# Reading an antibody interface with a DUF6970 protein

The starting design is an antibody Fv modelled against a DUF6970 domain-containing protein from Hymenobacter. VH sits across target strands and an adjoining loop, while VL mostly meets loops.

Target: MKRTLTLIMLGTLGLNACKKDEVTEDIPGCITQEVEAFTVNSTCKTTGLTTGASVKQYRFQNDLVYVFDEGSCQAGFSLVYNQKCEGIGSLGGFAGSTKINGESFSKAEFMRTIWQN

Starting design: VH: DVQLQESGPSLVKPSQTLSLTCSVTGDSITIRIWSWIRKFPGNRLEYMGFVFGNGDPHYNPSLKSRISITRDTSKNQYYLDLNSVTTEDTATYYCANFKLVYWGQGTLVTVSA VL: DIVLTQSPATLSVTPGNSVSLSCRASQSIYSNLHWYQQKSHESPRLLIKYASTLESGIPSRFSGSGSGTDFTLSINSVETEDFGMYFCQQSIDPLFTFGGGTKLEIK

The predicted pose of the binder on its target:
Amino acid sequence: MKRTLTLIMLGTLGLNACKKDEVTEDIPGCITQEVEAFTVNSTCKTTGLTTGASVKQYRFQNDLVYVFDEGSCQAGFSLVYNQKCEGIGSLGGFAGSTKINGESFSKAEFMRTIWQN
Amino acid sequence: DVQLQESGPSLVKPSQTLSLTCSVTGDSITIRIWSWIRKFPGNRLEYMGFVFGNGDPHYNPSLKSRISITRDTSKNQYYLDLNSVTTEDTATYYCANFKLVYWGQGTLVTVSA
Amino acid sequence: DIVLTQSPATLSVTPGNSVSLSCRASQSIYSNLHWYQQKSHESPRLLIKYASTLESGIPSRFSGSGSGTDFTLSINSVETEDFGMYFCQQSIDPLFTFGGGTKLEIK
Repeated sequence: MKRTLTLIMLGTLGLNACKKDEVTEDIPGCITQEVEAFTVNSTCKTTGLTTGASVKQYRFQNDLVYVFDEGSCQAGFSLVYNQKCEGIGSLGGFAGSTKINGESFSKAEFMRTIWQN
Repeated sequence: DVQLQESGPSLVKPSQTLSLTCSVTGDSITIRIWSWIRKFPGNRLEYMGFVFGNGDPHYNPSLKSRISITRDTSKNQYYLDLNSVTTEDTATYYCANFKLVYWGQGTLVTVSA
Repeated sequence: DIVLTQSPATLSVTPGNSVSLSCRASQSIYSNLHWYQQKSHESPRLLIKYASTLESGIPSRFSGSGSGTDFTLSINSVETEDFGMYFCQQSIDPLFTFGGGTKLEIK
């Protein structure tokens, strides 16, 4: 990998990991723990017209947040956590919640998918 | 692992405030979402409300302005305050995590003159 | 508000026989339905999550089925430790609700 060749001069040759480490390094350990628990309990898989469960990272209110979406099979709500692993609200459900911390989540910038079923 | 324990008075007089504490060990209360549930005589369960890790509470509409759920992160505890109680508030009170997997032992609170 | 109606209110059974408990939702909750057991003087215990997934450590004689509005908890060959209350709980919105419960008692 090109990145490995560039980076190994800084520390140890051949020990740099690829995309797997990038995901781990960017994500707080407590979020990784929540993802592991979420995946064990997630039954909604992406098929045809169904969007499966997912965990996605967004930038919102000058912070990184994580949306734990159970997928279109469940039509439920998504929990939202911040970088401190605090739950800060929920989106969707029958209530149709669209706001986190008083601001519309439609203003959030999608960053990446952490996990997709 | 995660353990929850309710504490507080077992007897409260009508019109007073019922105040309970949940002590959490094995996890930080800022990481999870924490709930209060009660079970009435006759075995009916009621989900009272929960508090997000950032301290933002959400309450069962049936309890409206009578309920307050708060926390003290330095003690790893969260609290239930139920104002203006009547004998109808006699129940076993449980603290639990949001997904209702970890429950405390429950504490019976009797509201009686 | 999502109302969960459990039936029957009381179910009498001889140990060794099989039973089914019903939970009906007032509107579709997809598979957002969970089952709990509560024995006398104990806290509720999660048995089945998301309608049909057995919780770790729960005996395989318990099973769940259904989706939408109609859900069933089945106990194959009831054992004496199974007597007690059974509750369904919905999680389609963050403010959960419980069914009224079914008391499983010895015949």

Numbering is sequential along each chain. VH I33 and F98, with VL P94 and F96, cover the hydrophobic target pair F77 and L79. VH R32 and K99 form salt bridges to target E34 and E70, respectively. All structures and binding effects here are computed and await experimental confirmation.

## 1. VH F52L and VL S31E

Would you keep this variant or drop it?

Result: Drop it; predicted binding suffers greatly. In the parent, the best design so far, VH F52 lies against target G87 and G89, and VL S31 grazes target Q74. The variant cannot be placed reliably, leaving the lost ring and the added charge both suspect.

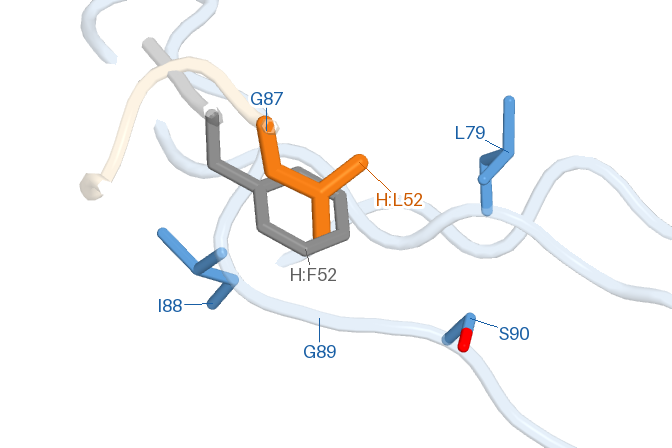
VH F52L near target G87 and G89, with the old side chain gray, the new one orange and target residues blue. The close-ups each come from a single predicted structure, whose polar contacts are dashed; the text goes by what most predictions agree on, which may be fewer bonds.

## 2. VH F98V with VL S31N and N32D

What is your call: keep, cut or indifferent?

Result: Cut; modelled binding worsens sharply, with no dependable pose. Valine probably covers target F77 and L79 less well than VH F98 does. Beside the enlarged VL residue 31, N32D removes an amide that hydrogen-bonds to the backbone of target Q74.

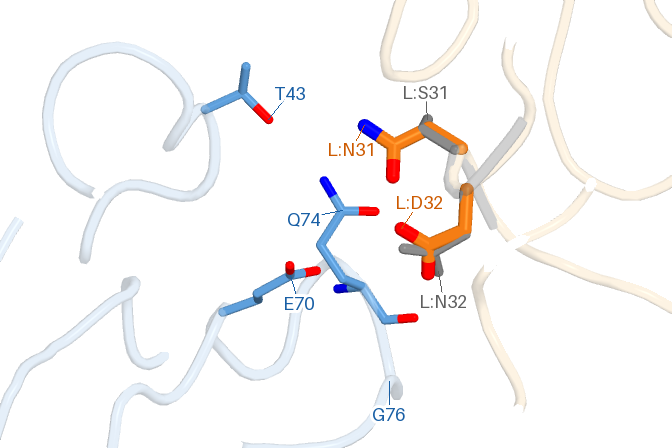
VL N32D and S31N laid onto the parent's pose, near target E70 and Q74.

## 3. VH T30H with VL Y30L and D93N

Claim: this variant binds better than the parent. Agree or disagree?

Result: Disagree; it is predicted to bind far worse. In the parent, VL Y30 rests on target Q74 and A75, VL D93 hydrogen-bonds to the target backbone at F94 and A95, and VH T30 skims target C85 to G87. Without a trustworthy pose, the damaging substitution cannot be identified.

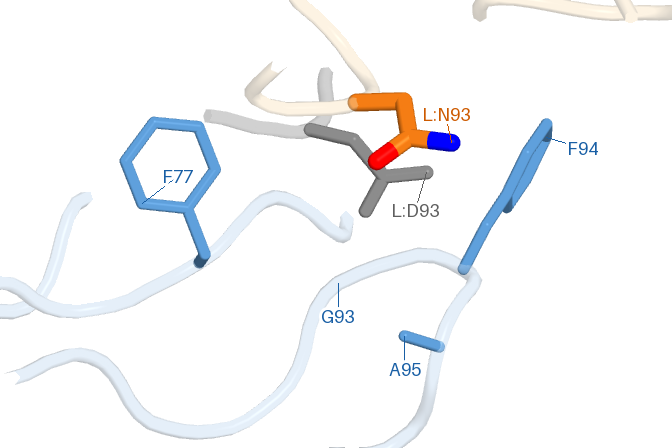
VL D93N near target F94 and A95.

## 4. VL Y30I and F96T

Would these substitutions hurt binding?

Result: Yes, they are predicted to hurt. VL residue 30 shifts from target Q74 and A75 to C73, and the small, polar VL T96 loses the ring's contact with target F77. VL Y50 also switches its hydrogen bond from target E70 to Q74. Reduced aromatic packing is a plausible cause.

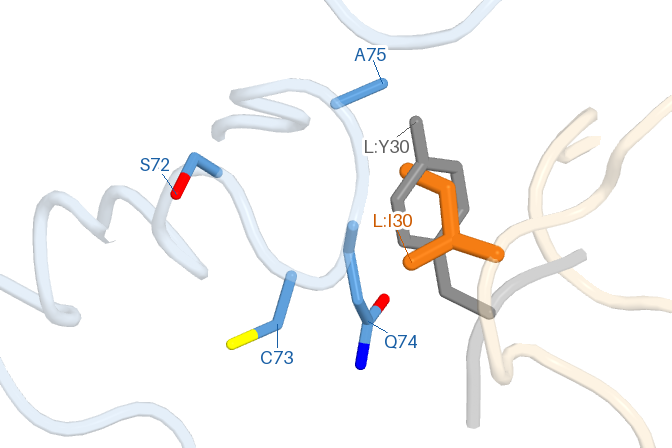
VL Y30I near target C73, Q74 and A75.

## 5. VH N54Y with VL S28M and I92L

Is this a variant to keep or to drop?

Result: Drop it; computed binding falls steeply, and its placement is uncertain. VH N54 fits against target E86 and I88 while bonding backbone to backbone with G87, an arrangement that bulky tyrosine might disturb. Both VL substitutions lie near target F94 and could also contribute.

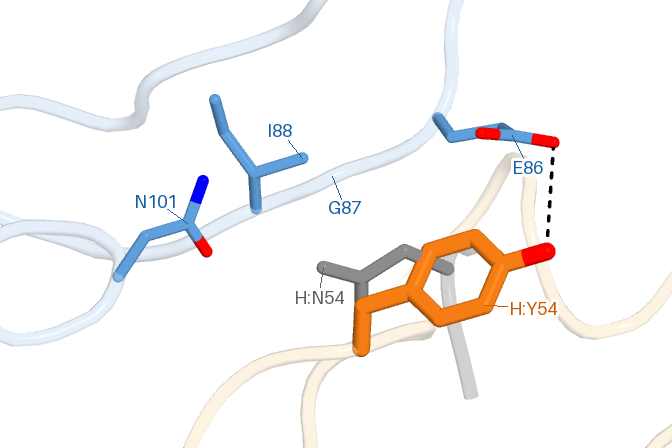
VH N54Y near target E86, G87 and I88.

## 6. VH I31T and K99R

Keep, cut or indifferent?

Result: Keep; predicted binding improves, making this the parent. VH R99 retains the salt bridge to target E70, and VH T31 adds target K84 to its faint contacts with Y81 and C85. Arginine's broad charged group may suit the carboxylate, but the contacts do not clearly explain the gain, especially as VH R32 loses its bridge to target E34.

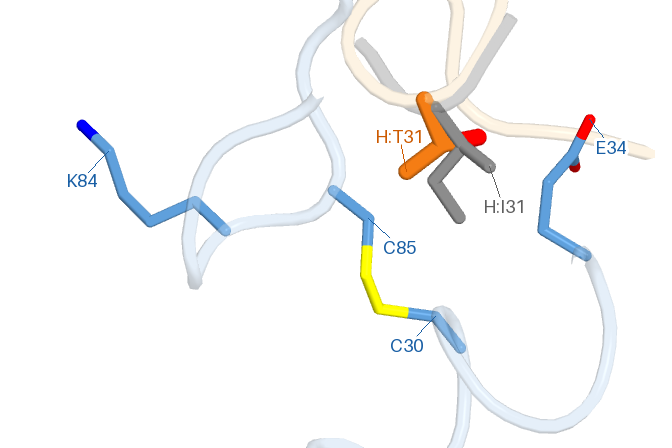
VH I31T near target K84 and C85.

## 7. VH T30I and R99K

Claim: this pair improves on the parent. Do you agree?

Result: Disagree; modelled binding is worse. VH I30, like threonine, only brushes the target loop around C85, and VH K99 still pairs with target E70. A preference for arginine fits this variant and the previous one, though neither isolates it.

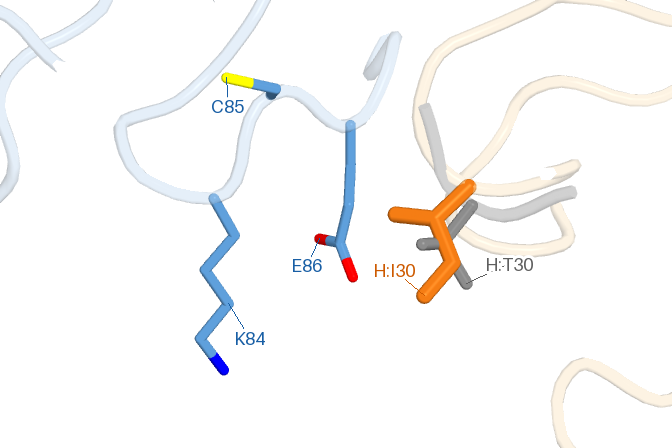
VH T30I near target K84, C85 and E86.

## 8. VH T31V with VL Y30D and Y50I

Would this combination weaken the hold on the target?

Result: Yes, severely, according to the prediction, and no convincing pose emerges. Isoleucine cannot reproduce the hydrogen bond from VL Y50 to target E70, while VL Y30D removes the ring covering target Q74 and A75. VH T31V takes a hydroxyl from the interface's edge. Any of these could matter.

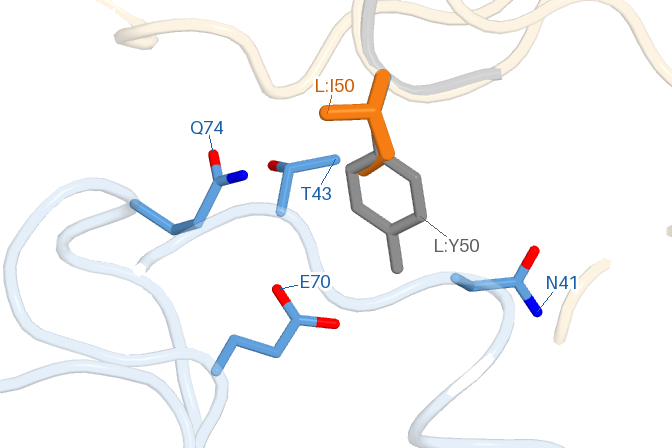
VL Y50I laid onto the parent's pose, near target E70 and Q74.

## 9. VH I33T and G53S with VL S31G

Would you keep these substitutions or drop them?

Result: Drop them; expected binding is much poorer, and the pose is unresolved. Threonine offers target L79 less hydrophobic surface than VH I33, and serine may crowd the backbone hydrogen bond between VH G53 and target G87. VL S31G removes a side chain that only grazes target Q74.

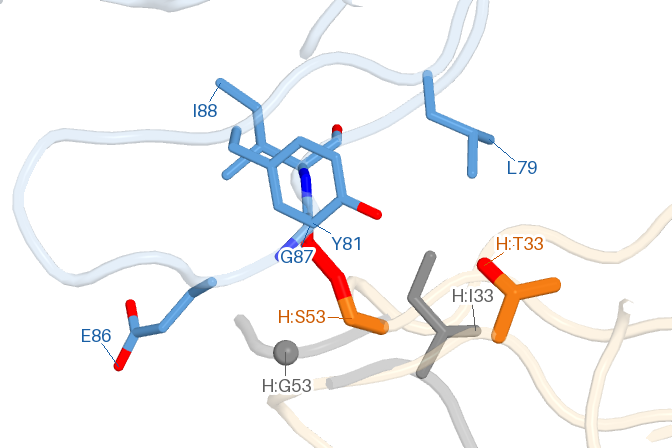
VH G53S and I33T near target L79 and G87.

## 10. VH R32K and F52Y with VL P94I

Your call on these three: keep, cut or indifferent?

Result: Keep; computed binding improves, and all three carry forward. VH K32 restores the salt bridge to target E34. VH Y52 keeps a flat ring against target G87, I88 and G89, and VL I94 preserves hydrophobic contact with target F77. The regained bridge may help, although VL D93 loses its hydrogen bonds to the target backbone.

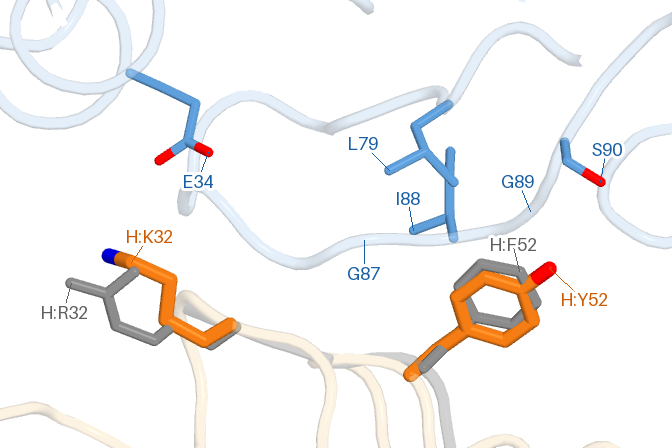
VH F52Y and R32K near target E34 and G87 to G89.

## 11. VH F98L and VL Y50D

Claim: this variant is the stronger binder. Agree or disagree?

Result: Disagree; predicted binding is far weaker, with no reliable placement. VH F98L removes the ring over target F77 and L79. VL Y50D replaces a hydrogen-bond donor to target E70 with a like charge, which probably repels it.

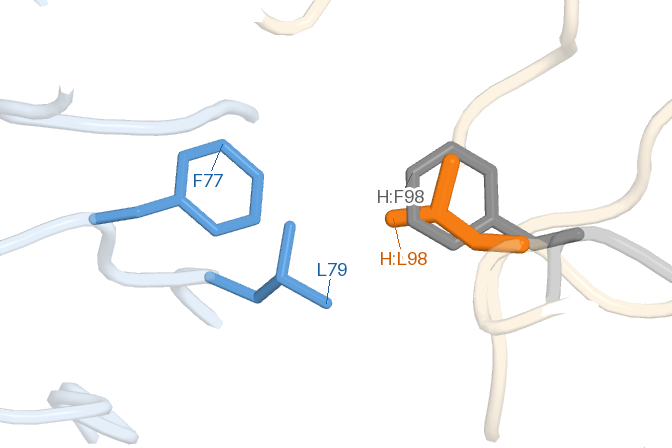
VH F98L near target F77 and L79.

## 12. VH F98E and R99D with VL I94V

Would binding suffer with these substitutions?

Result: Yes, a large loss is predicted, and the pose is uncertain. Judging from the parent, VH E98 would bury a charge against target F77 and L79, while VH D99 would face the acidic target E70. VL I94V also trims a side chain touching target F77.

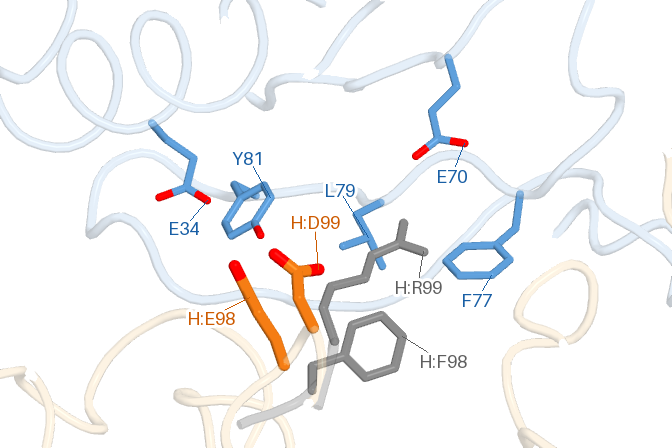
VH F98E and R99D laid onto the parent's pose, near target E70, F77 and L79.

## 13. VH K32G and Y52L

Keep this pair or drop it?

Result: Drop it; modelled binding suffers. VH G32 cannot form the salt bridge to target E34, and VH L52 touches target G87 and I88 but loses G89. Because a pose survives here, leucine alone may not explain the larger loss in variant 1.

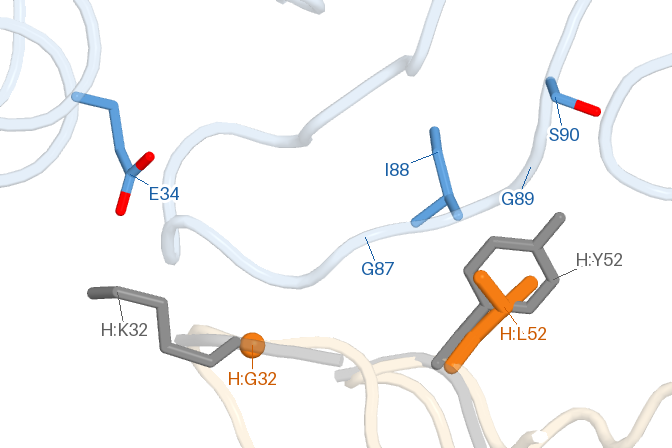
VH Y52L and K32G near target E34 and G87 to G89.

## 14. VH I33L and N54P

How would you call it: keep, cut or indifferent?

Result: Cut; predicted binding drops sharply, leaving no credible pose. VH I33L reshapes the side chain meeting target L79. Proline lacks a backbone NH and constrains the loop, so VH N54P may break that position's backbone hydrogen bond to target G87.

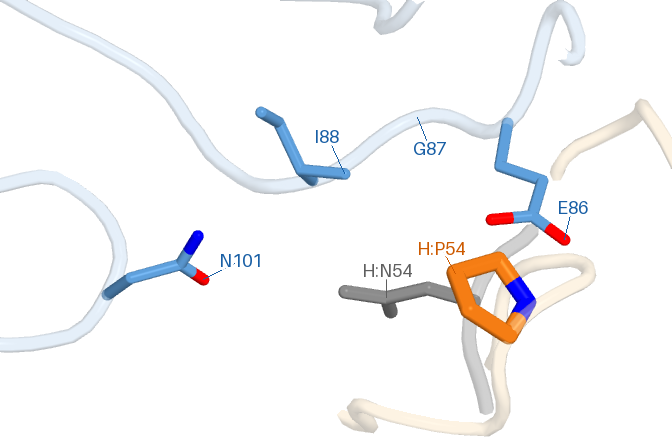
VH N54P laid onto the parent's pose, near target G87 and I88.

## 15. VH I33L with VL S31T and I92L

Claim: this variant outperforms the parent. Agree or disagree?

Result: Agree; it is predicted to bind better and becomes the parent. VH L33 reaches target Y81 as well as L79, VL T31 turns a faint contact with target Q74 into a hydrogen bond, and VL residue 92 moves from target A75 to F94. Each could help. Both leucines are tolerated here, which points suspicion at the VH N54 substitutions in variants 5 and 14.

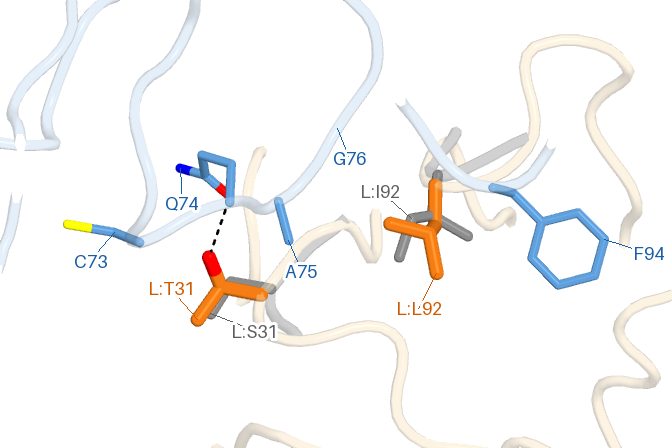
VL I92L and S31T near target Q74, A75 and F94.

## 16. VH Y52W and D56N with VL T31R

Would these substitutions hurt how the antibody sticks?

Result: Yes, they are predicted to hurt badly. VH W52 spreads onto target L79 and I88 but loses tyrosine's hydrogen bond to target S90. VH L33 loses target L79, perhaps crowded out by the larger ring. VL R31 gives up the hydrogen bond to target Q74, while VH residue 56 makes no lasting contact in either form.

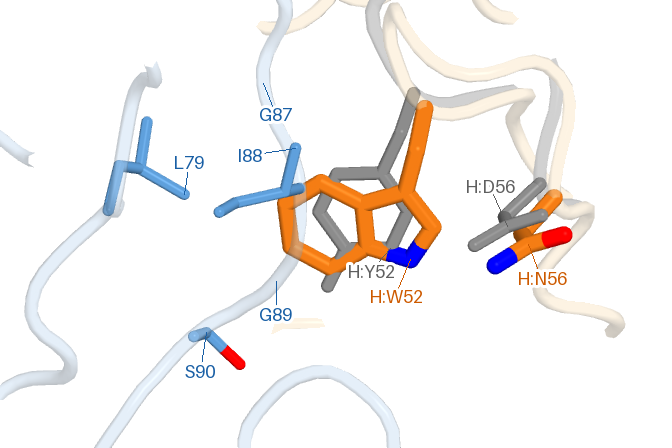
VH Y52W and D56N with target L79 and G87 to S90.

## 17. VH T30K and R99E

Would you keep or drop this variant?

Result: Drop it; computed binding is far worse, without a settled pose. VH R99 pairs with target E70 and leans on F77, so glutamate likely turns attraction into repulsion. VH T30K alters a marginal contact with target C85 to G87, and its share is unknown.

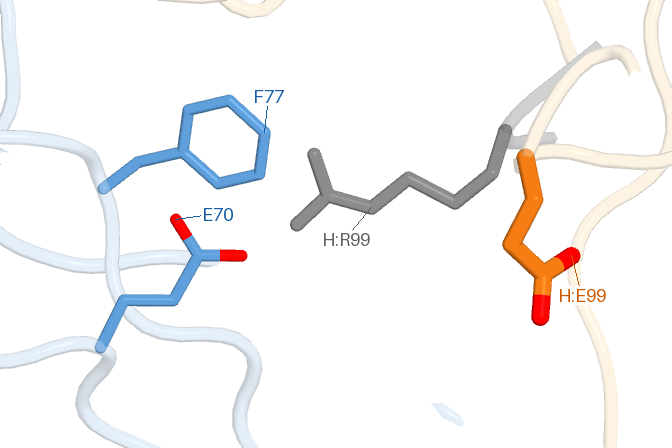
VH R99E laid onto the parent's pose, near target E70 and F77.

## What this target wants

Variant 15 is the best design overall, predicted to bind far better than the start. It carries VH I31T, R32K, I33L, F52Y and K99R, with VL S31T, I92L and P94I.

Final design: VH: DVQLQESGPSLVKPSQTLSLTCSVTGDSITTKLWSWIRKFPGNRLEYMGFVYGNGDPHYNPSLKSRISITRDTSKNQYYLDLNSVTTEDTATYYCANFRLVYWGQGTLVTVSA VL: DIVLTQSPATLSVTPGNSVSLSCRASQSIYTNLHWYQQKSHESPRLLIKYASTLESGIPSRFSGSGSGTDFTLSINSVETEDFGMYFCQQSLDILFTFGGGTKLEIK

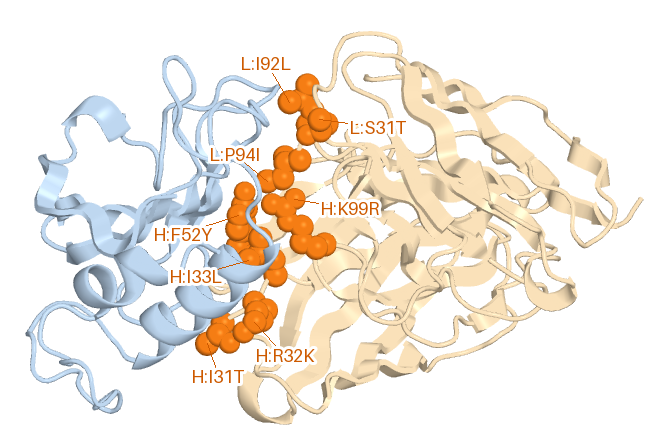
The final complex, with the target pale blue, the binder pale orange and side chains that differ from the start as orange spheres.

Because substitutions arrive in groups, individual preferences are inferences. The predictions favor hydrophobic cover for target F77, L79 and Y81, supplied by VH L33 and F98 and VL I94 and F96, with VL L92 against target F94. They also favor positive charges at VH 32 and 99, here lysine and arginine, facing target E34 and E70.

Around that core, the favored design places VH Y52 over target G87 and G89, with VH G53 and N54 bonding to the backbone of target G87. VL Y30, T31, N32 and Y50 surround target Q74 with rings and neutral polar groups. The predictions argue against acids near target E70, smaller replacements for the contacting aromatics, tryptophan at VH 52, and bulkier or more rigid residues at VH 53 and 54.